Scientist: What surface does the binder cover on this target, the type I restriction enzyme R protein N-terminal domain-containing protein? Here are the two chains.

Target: MNEAEFKEKLKEELQKELKDDGVKVEKDKNLIYKIVVNEKFAFEPNTPKEPKRGSYAFQTDLLIMSEDNSLPLVVIETKYGGFSTHDILTYSTKAQKHKEIYPYLRYGLVVGGESKIHNRFFTHNMGFDFAYGLNSVDDDDSIKDLAYIIKQQIKNAYLLLDVLRNKNRTKKFNTIIEIEKLNEREGDKNG

Starting binder: SREERVLREVARRLTEWFRVYTGDPNFEGVDEDEDDVENPYDVIYLQLLRRAFRQARATLRRQ

In silico complex, binder last:
């Protein structure tokens, strides 16, 4: 399985698991990170319907949006067989830029063909809100576990959006980190 | 003033942009200084409007 096949199958599985959550999962959707007013006071990009790469948009691997009004909620970047430090730094920069426009947006990394999230994620992450080692997209228990995390992230996106709709009304903000270790059989096989 | 006319036109253009973006022909946007909004798309609109206004003001100063 290659990365494109993994992404397509992951989209299908997440659509099934999220069917009752009021969202849709779209593949390869361009999301703006900037809008520019030129010297004639016109906008670039000129239309929001399908923003083009090179017109202040990045392509997302998967974009989870509200079903009724296409509100962006969660971006998932996918890799297959691992990732580099350069990947994490690049995605972190994209996440930061998107969050300048969508400050409530949640960003995740899903790695296919690999059961672990390598420590380089944790030492270089500057924008991801979650990460998951999904060895096989056919593992129903792992898909349901990932979908559960994504449901929590959708909830978090809406909580942050509500904060931003009613300015200066927040008393407490707290981030809780959940870590699950590989079981001994998985860890031993991967070395 | 010229600035007021330019900023009003920029806001009008952004509102039309958002009608296409949201698929809502009745989207109206909000004023730059609005603190409380009902439509979740107004949060995004304000982020972009404030950035657009900063750019437009900078361009006017250069002209």
């Amino acid at each position: 399985m290659n990365e494109a096949e993994f992404k397509e199958k992951l989209k299908e599985e997440l659509q099934k698991e999220l069917k009752d959550d009021g969202v849709k999962v779209e593949k390869d959707k361009n999301l703006i990170y900037k809008i520019v007013v030129n010297e004639k006071f016109a906008f670039e990009p000129n239309t929001p319907k399908e923003p083009k790469r090179g017109s202040y948009a990045f392509q997302t691997d998967l974009l989870i949006m509200s079903e009724d009004n296409s509100l962006p909620l969660v971006v998932i970047e996918t890799k297959y067989g691992g990732f580099s430090t350069h990947d994490i730094l690049t995605y972190s920069t994209k996440a930061q830029k998107h969050k300048e426009i969508y400050p409530y947006l949640r960003y995740g990394l899903v790695v296919g063909g690999e059961s672990k999230i390598h420590n380089r994620f944790f030492t270089h992450n500057m924008g991801f809100d979650f990460a998951y080692g999904l060895n096989s997209v056919d593992d129903d228990d792992s898909i349901k576990d990932l979908a559960y995390i994504i449901k929590q992230q959708i909830k978090n996106a809406y909580l942050l959006l509500d904060v931003l709709r009613n300015k200066n009304r927040t008393k407490k903000f707290n981030t809780i980190i959940e870590i699950e270790k590989l079981n001994e059989r998985e860890g031993d096989k991967n070395g | 003033s010229r600035e007021e006319r330019v900023l009003r036109e920029v806001a009008r253009r952004l509102t039309e942009w958002f009608r296409v973006y949201t698929g809502d022909p009745n989207f109206e946007g909000v004023d730059e200084d609005e603190d409380d909004v009902e439509n979740p798309y107004d949060v995004i609109y304000l982020q972009l409007l404030r950035r657009a206004f900063r750019q437009a003001r900078a361009t006017l100063r250069r002209q």

Colleague: Its two helices lie across a largely hydrophobic surface of strands, loops and helices, while its connecting loop runs beside the target's Arg165 and Lys167. The structures are computed, and every effect comes from a model's assessment of the interface, with nothing measured.

Scientist: The starting binder is our template, meaning the best design so far. The first candidate is V10S, in helix 1, where valine packs against the target's Val37, Phe41 and Phe43. What happens?

Colleague: Little change is predicted. Serine only grazes the target's Phe43, but the binder's Gln55 picks up target Val37, which may compensate.

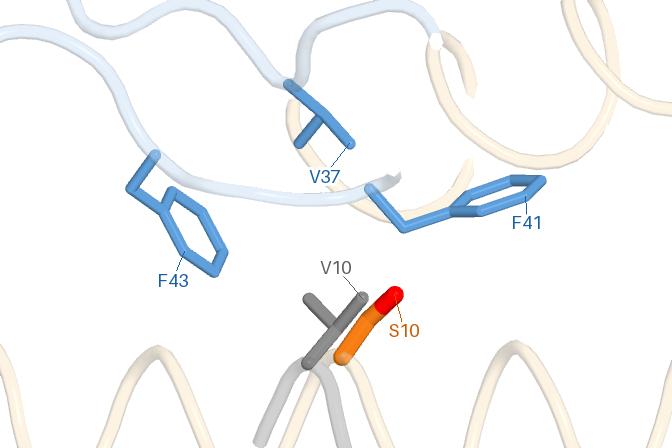
V10S beside target Val37, Phe41 and Phe43, with the old side chain gray, the new one orange and target residues blue. Here and below, any dashes link polar atoms that lie close in one sampled model; the text counts only contacts that most of the models share.

Scientist: On the same helix, Arg13 lies against the target's Phe41 and Phe43 and hydrogen-bonds to the Phe41 backbone. What about R13A?

Colleague: It is expected neither to help nor to hurt. Alanine retains only the Phe43 contact, suggesting that arginine's hydrogen bond is dispensable.

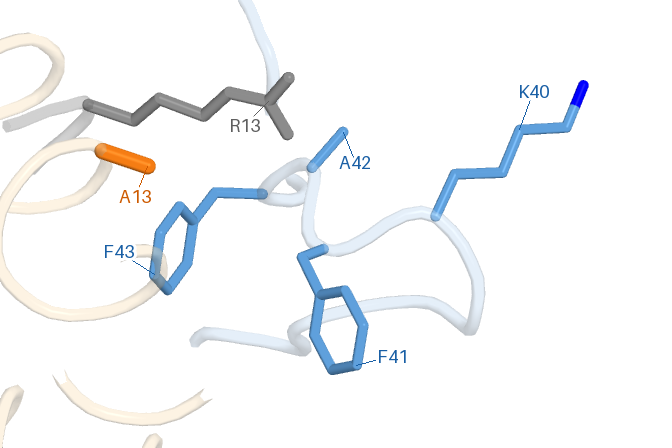
R13A with target Lys40, Phe41, Ala42 and Phe43.

Scientist: And R13Y, putting a ring beside those two phenylalanines?

Colleague: The prediction stays level. Tyrosine also touches just the target's Phe43, so its extra bulk finds no additional partner.

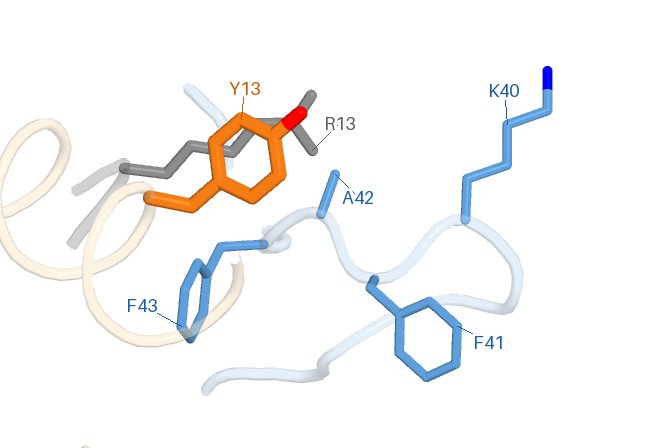
R13Y with target Lys40, Phe41, Ala42 and Phe43.

Scientist: In the binder's loop, Asp35 rests against target Lys167, and their backbones share a hydrogen bond. How does D35Q fare?

Colleague: No real difference is expected. Glutamine preserves both contacts, probably because a backbone bond doesn't need the side chain's charge.

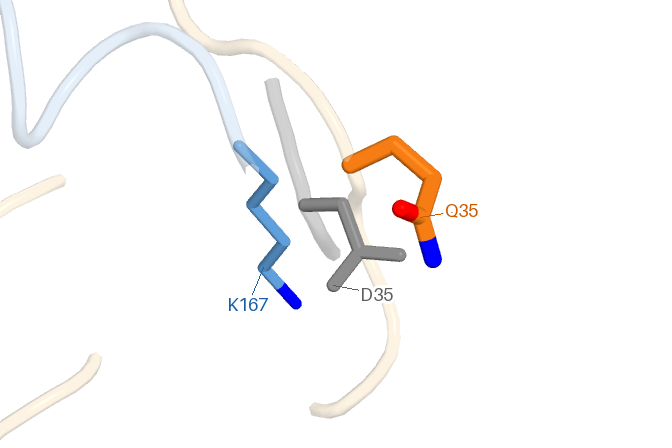
D35Q with target Lys167.

Scientist: Back at the binder's Arg13, on target Phe41 and Phe43, what does R13M do?

Colleague: It is predicted to be neutral. Methionine reaches both rings without the hydrogen bond, while the binder's Val10 loses target Phe43. This position seems to accept quite varied side chains.

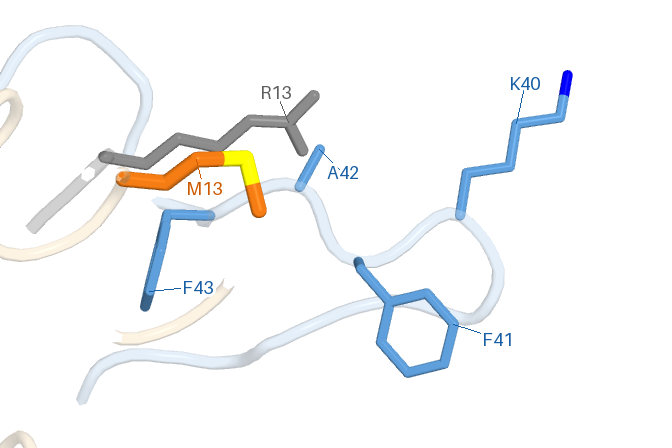
R13M with target Lys40, Phe41, Ala42 and Phe43.

Scientist: In helix 2, Ile44 sits against the target's Tyr102 and Tyr104. What about I44W?

Colleague: That is a large predicted loss. Tryptophan contacts target Pro103, Tyr104 and Leu161 and bonds to the Ile101 backbone. However, the binder's Tyr21 loses its hydrogen bond to target Tyr102, and its Asp35 and Asp36 lose theirs to target Lys167. The bulky ring probably shifts the binder out of place.

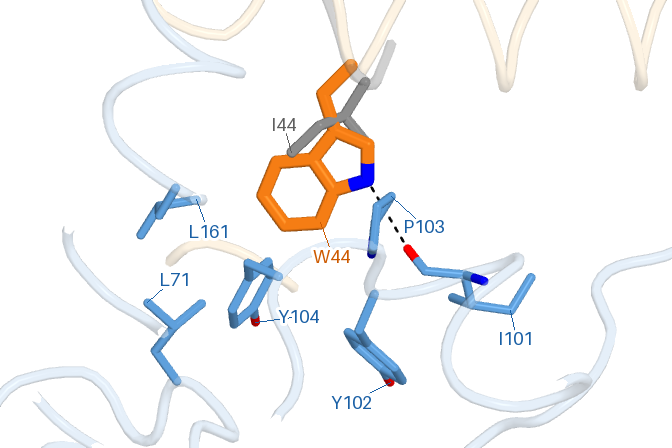
I44W with target Leu71, Ile101, Tyr102, Pro103, Tyr104 and Leu161, the old binder overlaid on the new pose.

Scientist: Next door, Val43 touches the target's Leu161, Leu164 and Arg165. How does a charge do there, with V43E?

Colleague: The prediction hardly moves. Glutamate keeps only target Leu164, and the binder's loop loses its hydrogen bonds to target Lys167 and its salt bridge to Arg169. The contacts don't explain this tolerance, but they suggest that the loop bonds alone don't account for the I44W result.

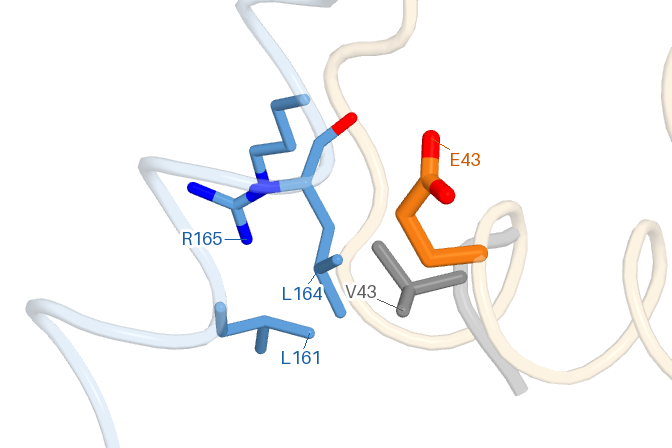
V43E with target Leu161, Leu164 and Arg165.

Scientist: The binder's own Val37, in the loop, leans on target Arg165 and holds it through backbone hydrogen bonds. What comes of V37F?

Colleague: This swap is expected to help, and it enters the template. Phenylalanine makes the same kinds of contact with the same arginine, so the contacts leave the reason open.

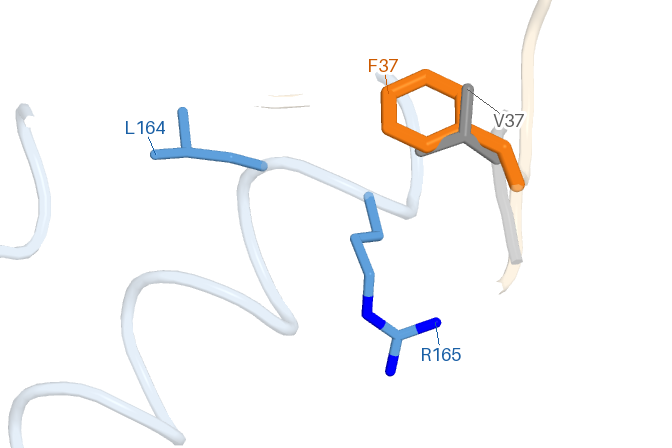
V37F with target Leu164 and Arg165.

Scientist: Suppose that new Phe37, packed and bonded against target Arg165, shrinks through F37S?

Colleague: It is predicted to do about as well, and the template keeps phenylalanine. Serine gives up the packing but retains the backbone bonds, while the binder's Val43 gains target Pro103 and its Arg51 bonds to the target's Glu100 backbone. So the ring seems unnecessary. Perhaps both replacements suit the loop's shape better than valine, which branches close to the backbone.

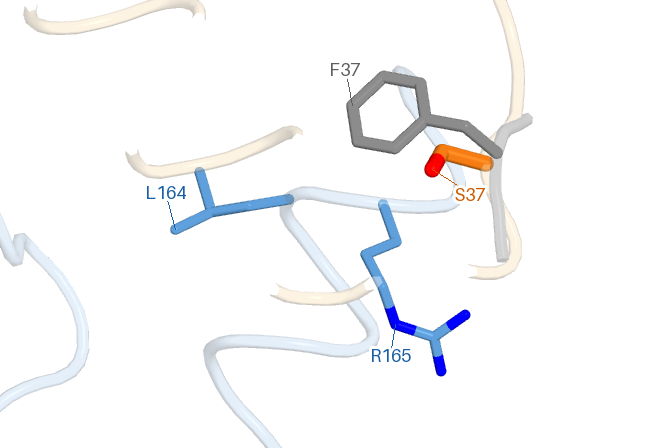
F37S with target Leu164 and Arg165.

Scientist: Late in helix 2, Ala56 touches target Phe41. What about A56I?

Colleague: Neither gain nor loss is predicted. Isoleucine adds target Val37, but the binder's Val10 loses target Phe43 and its Arg13 loses hydrogen bonds to the target's Lys40 and Phe41 backbones. These changes may offset each other.

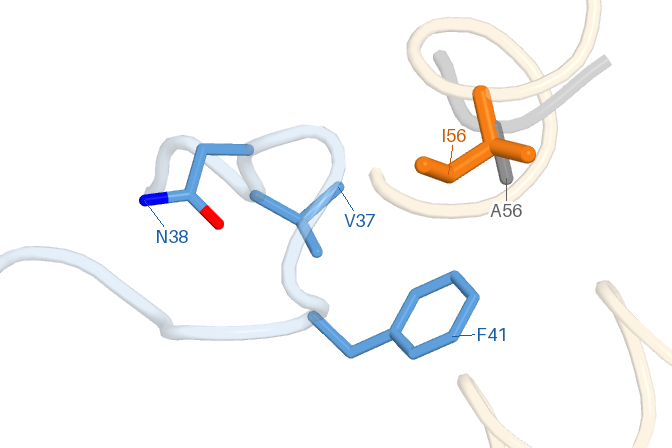
A56I with target Val37, Asn38 and Phe41.

Scientist: Val30, in the binder's loop, has no lasting contact with the target. And V30P?

Colleague: The expected effect is negligible. Proline makes no lasting contact either, and the loop apparently accommodates its rigidity.

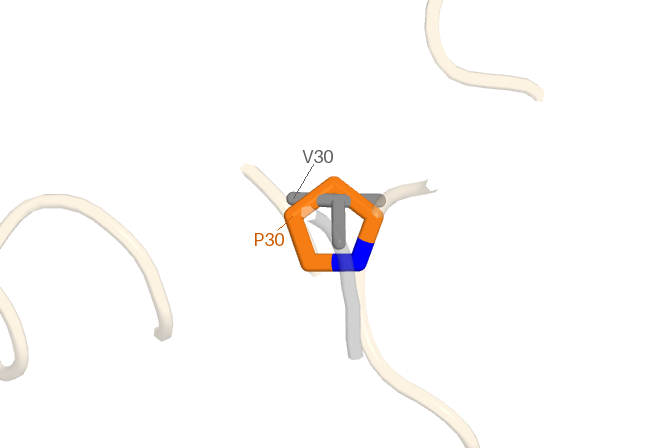
V30P, with no target residue near enough to draw.

Scientist: Leu48, in the middle of helix 2, packs against the target's Ile35 and Ile101. What does L48Q do?

Colleague: It is expected to hurt badly. The model cannot place this binder with confidence, so its contacts can't be read. A polar amide is probably a poor partner for two isoleucines, which offer it no side-chain hydrogen bonds.

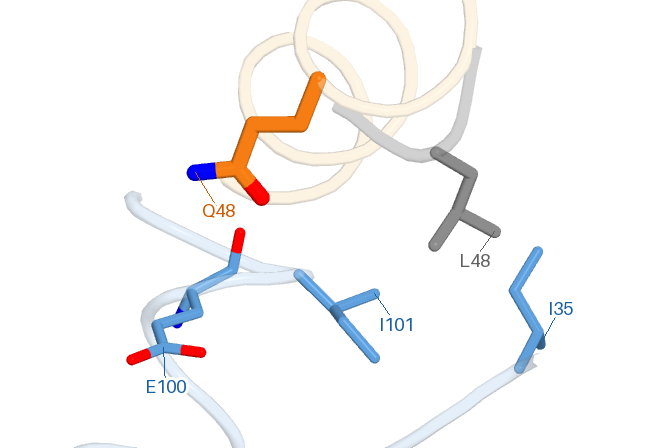
L48Q overlaid on the earlier design's pose, with target Ile35, Glu100 and Ile101.

Scientist: And L48W, replacing the leucine on those isoleucines with a larger hydrophobic residue?

Colleague: A large loss is predicted here too. Tryptophan still touches both, but the binder's Gln47 loses its hydrogen bond to the target's Glu100 backbone. The site appears to need the right size and shape as well as hydrophobicity.

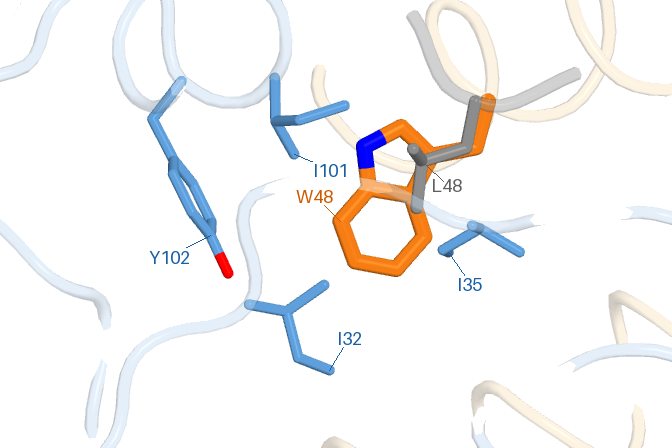
L48W with target Ile32, Ile35, Ile101 and Tyr102.

Scientist: Early in helix 1, Val6 rests on target Phe41. How about V6T?

Colleague: The candidate comes out even in the prediction. Threonine keeps that contact, likely because it is shaped much like valine, though the binder's Trp17 loses target Ile32.

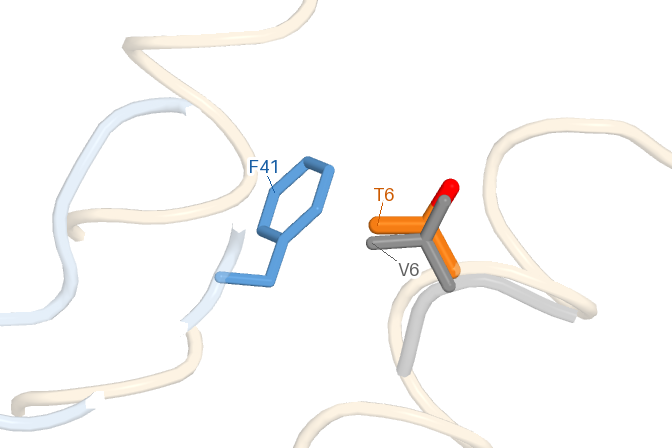
V6T with target Phe41.

Scientist: In helix 2, Gln47 bonds to the target's Glu100 backbone and touches Ile101 and Pro103. What follows from Q47R?

Colleague: No appreciable change is expected. Arginine keeps the bond and the Pro103 contact, although both it and the binder's Leu48 lose target Ile101. Either long polar side chain can apparently reach that backbone.

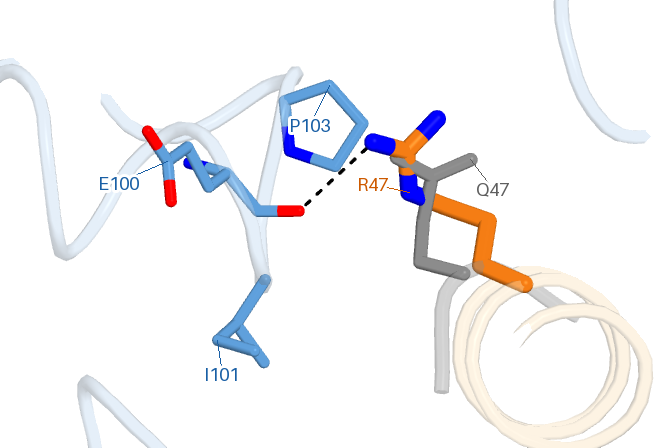
Q47R with target Glu100, Ile101 and Pro103.

Scientist: A turn further on, the template's Arg51 forms a salt bridge with target Glu100. What about R51I?

Colleague: That brings a predicted gain, and it joins Phe37 in the template. Isoleucine packs against target Glu100 instead. The binder's Glu32 and Phe37 also gain contacts with target Lys167, and its Pro40 with target Arg165. Exposed salt bridges often contribute little because water competes for the charges, so nonpolar packing may serve better here, though the loop contacts could also matter.

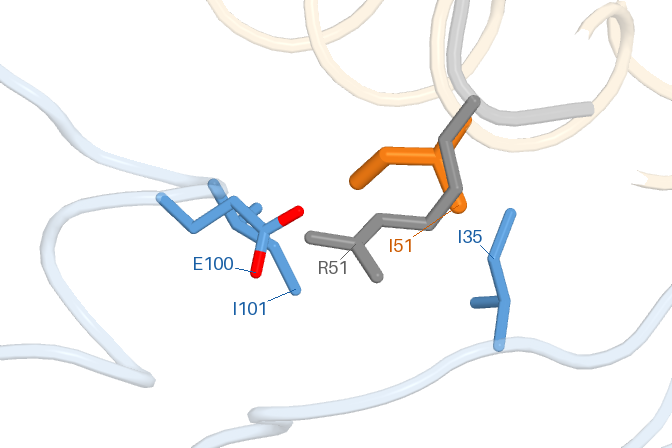
R51I with target Ile35, Glu100 and Ile101.

Scientist: In helix 1, Val20 touches target Pro48. What does V20E do?

Colleague: It leaves the prediction essentially unchanged. Glutamate still touches the proline, presumably through its carbon atoms, with the charge free to face water.

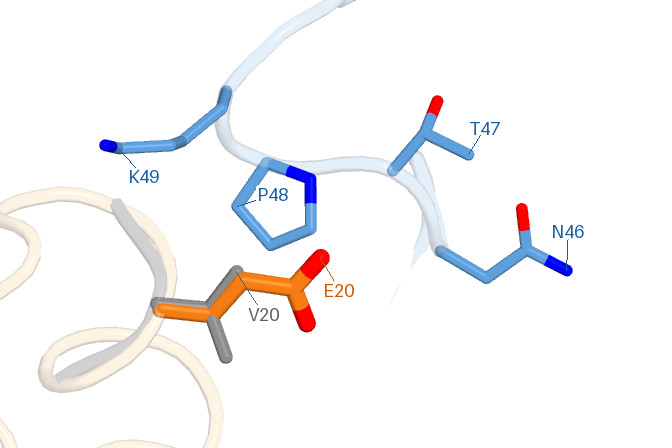
V20E with target Asn46, Thr47, Pro48 and Lys49.

Scientist: Which design comes out best overall?

Colleague: The one carrying V37F and R51I. It has a confidently modelled interface and is a large predicted gain over the start, though real binding remains unknown.

Its sequence is: SREERVLREVARRLTEWFRVYTGDPNFEGVDEDEDDFENPYDVIYLQLLRIAFRQARATLRRQ

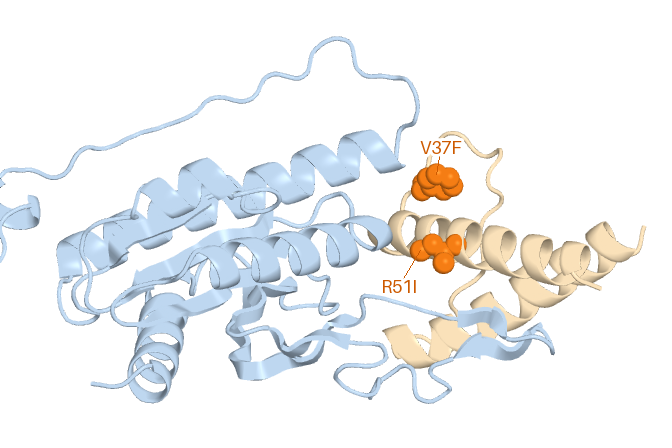
The final complex, with the target pale blue, the binder pale orange and side chains that differ from the start as orange spheres.

Scientist: So what does this target want from a binder?

Colleague: The predictions favor medium-sized aliphatic side chains at the center of helix 2: Leu48 against the target's Ile35 and Ile101, and Ile44 against its Tyr102 and Tyr104. They argue against tryptophan at either position and polar glutamine at 48. They prefer isoleucine to arginine at binder position 51, beside target Glu100, which still has a salt bridge, with the binder's Arg54. At binder position 37, they favor backbone bonds to target Arg165, with phenylalanine ahead of valine and serine about level with phenylalanine.

The binder's Trp17, Tyr21, Pro40, Tyr41 and Gln55 also make extensive modelled contacts, but no swap tests them. Its positions 6, 10, 13, 20, 30, 35, 43, 47 and 56 tolerate the single swaps tried, without predicted benefit. Overall, the predictions favor a close fit at the hydrophobic center over simply adding bulk or contacts.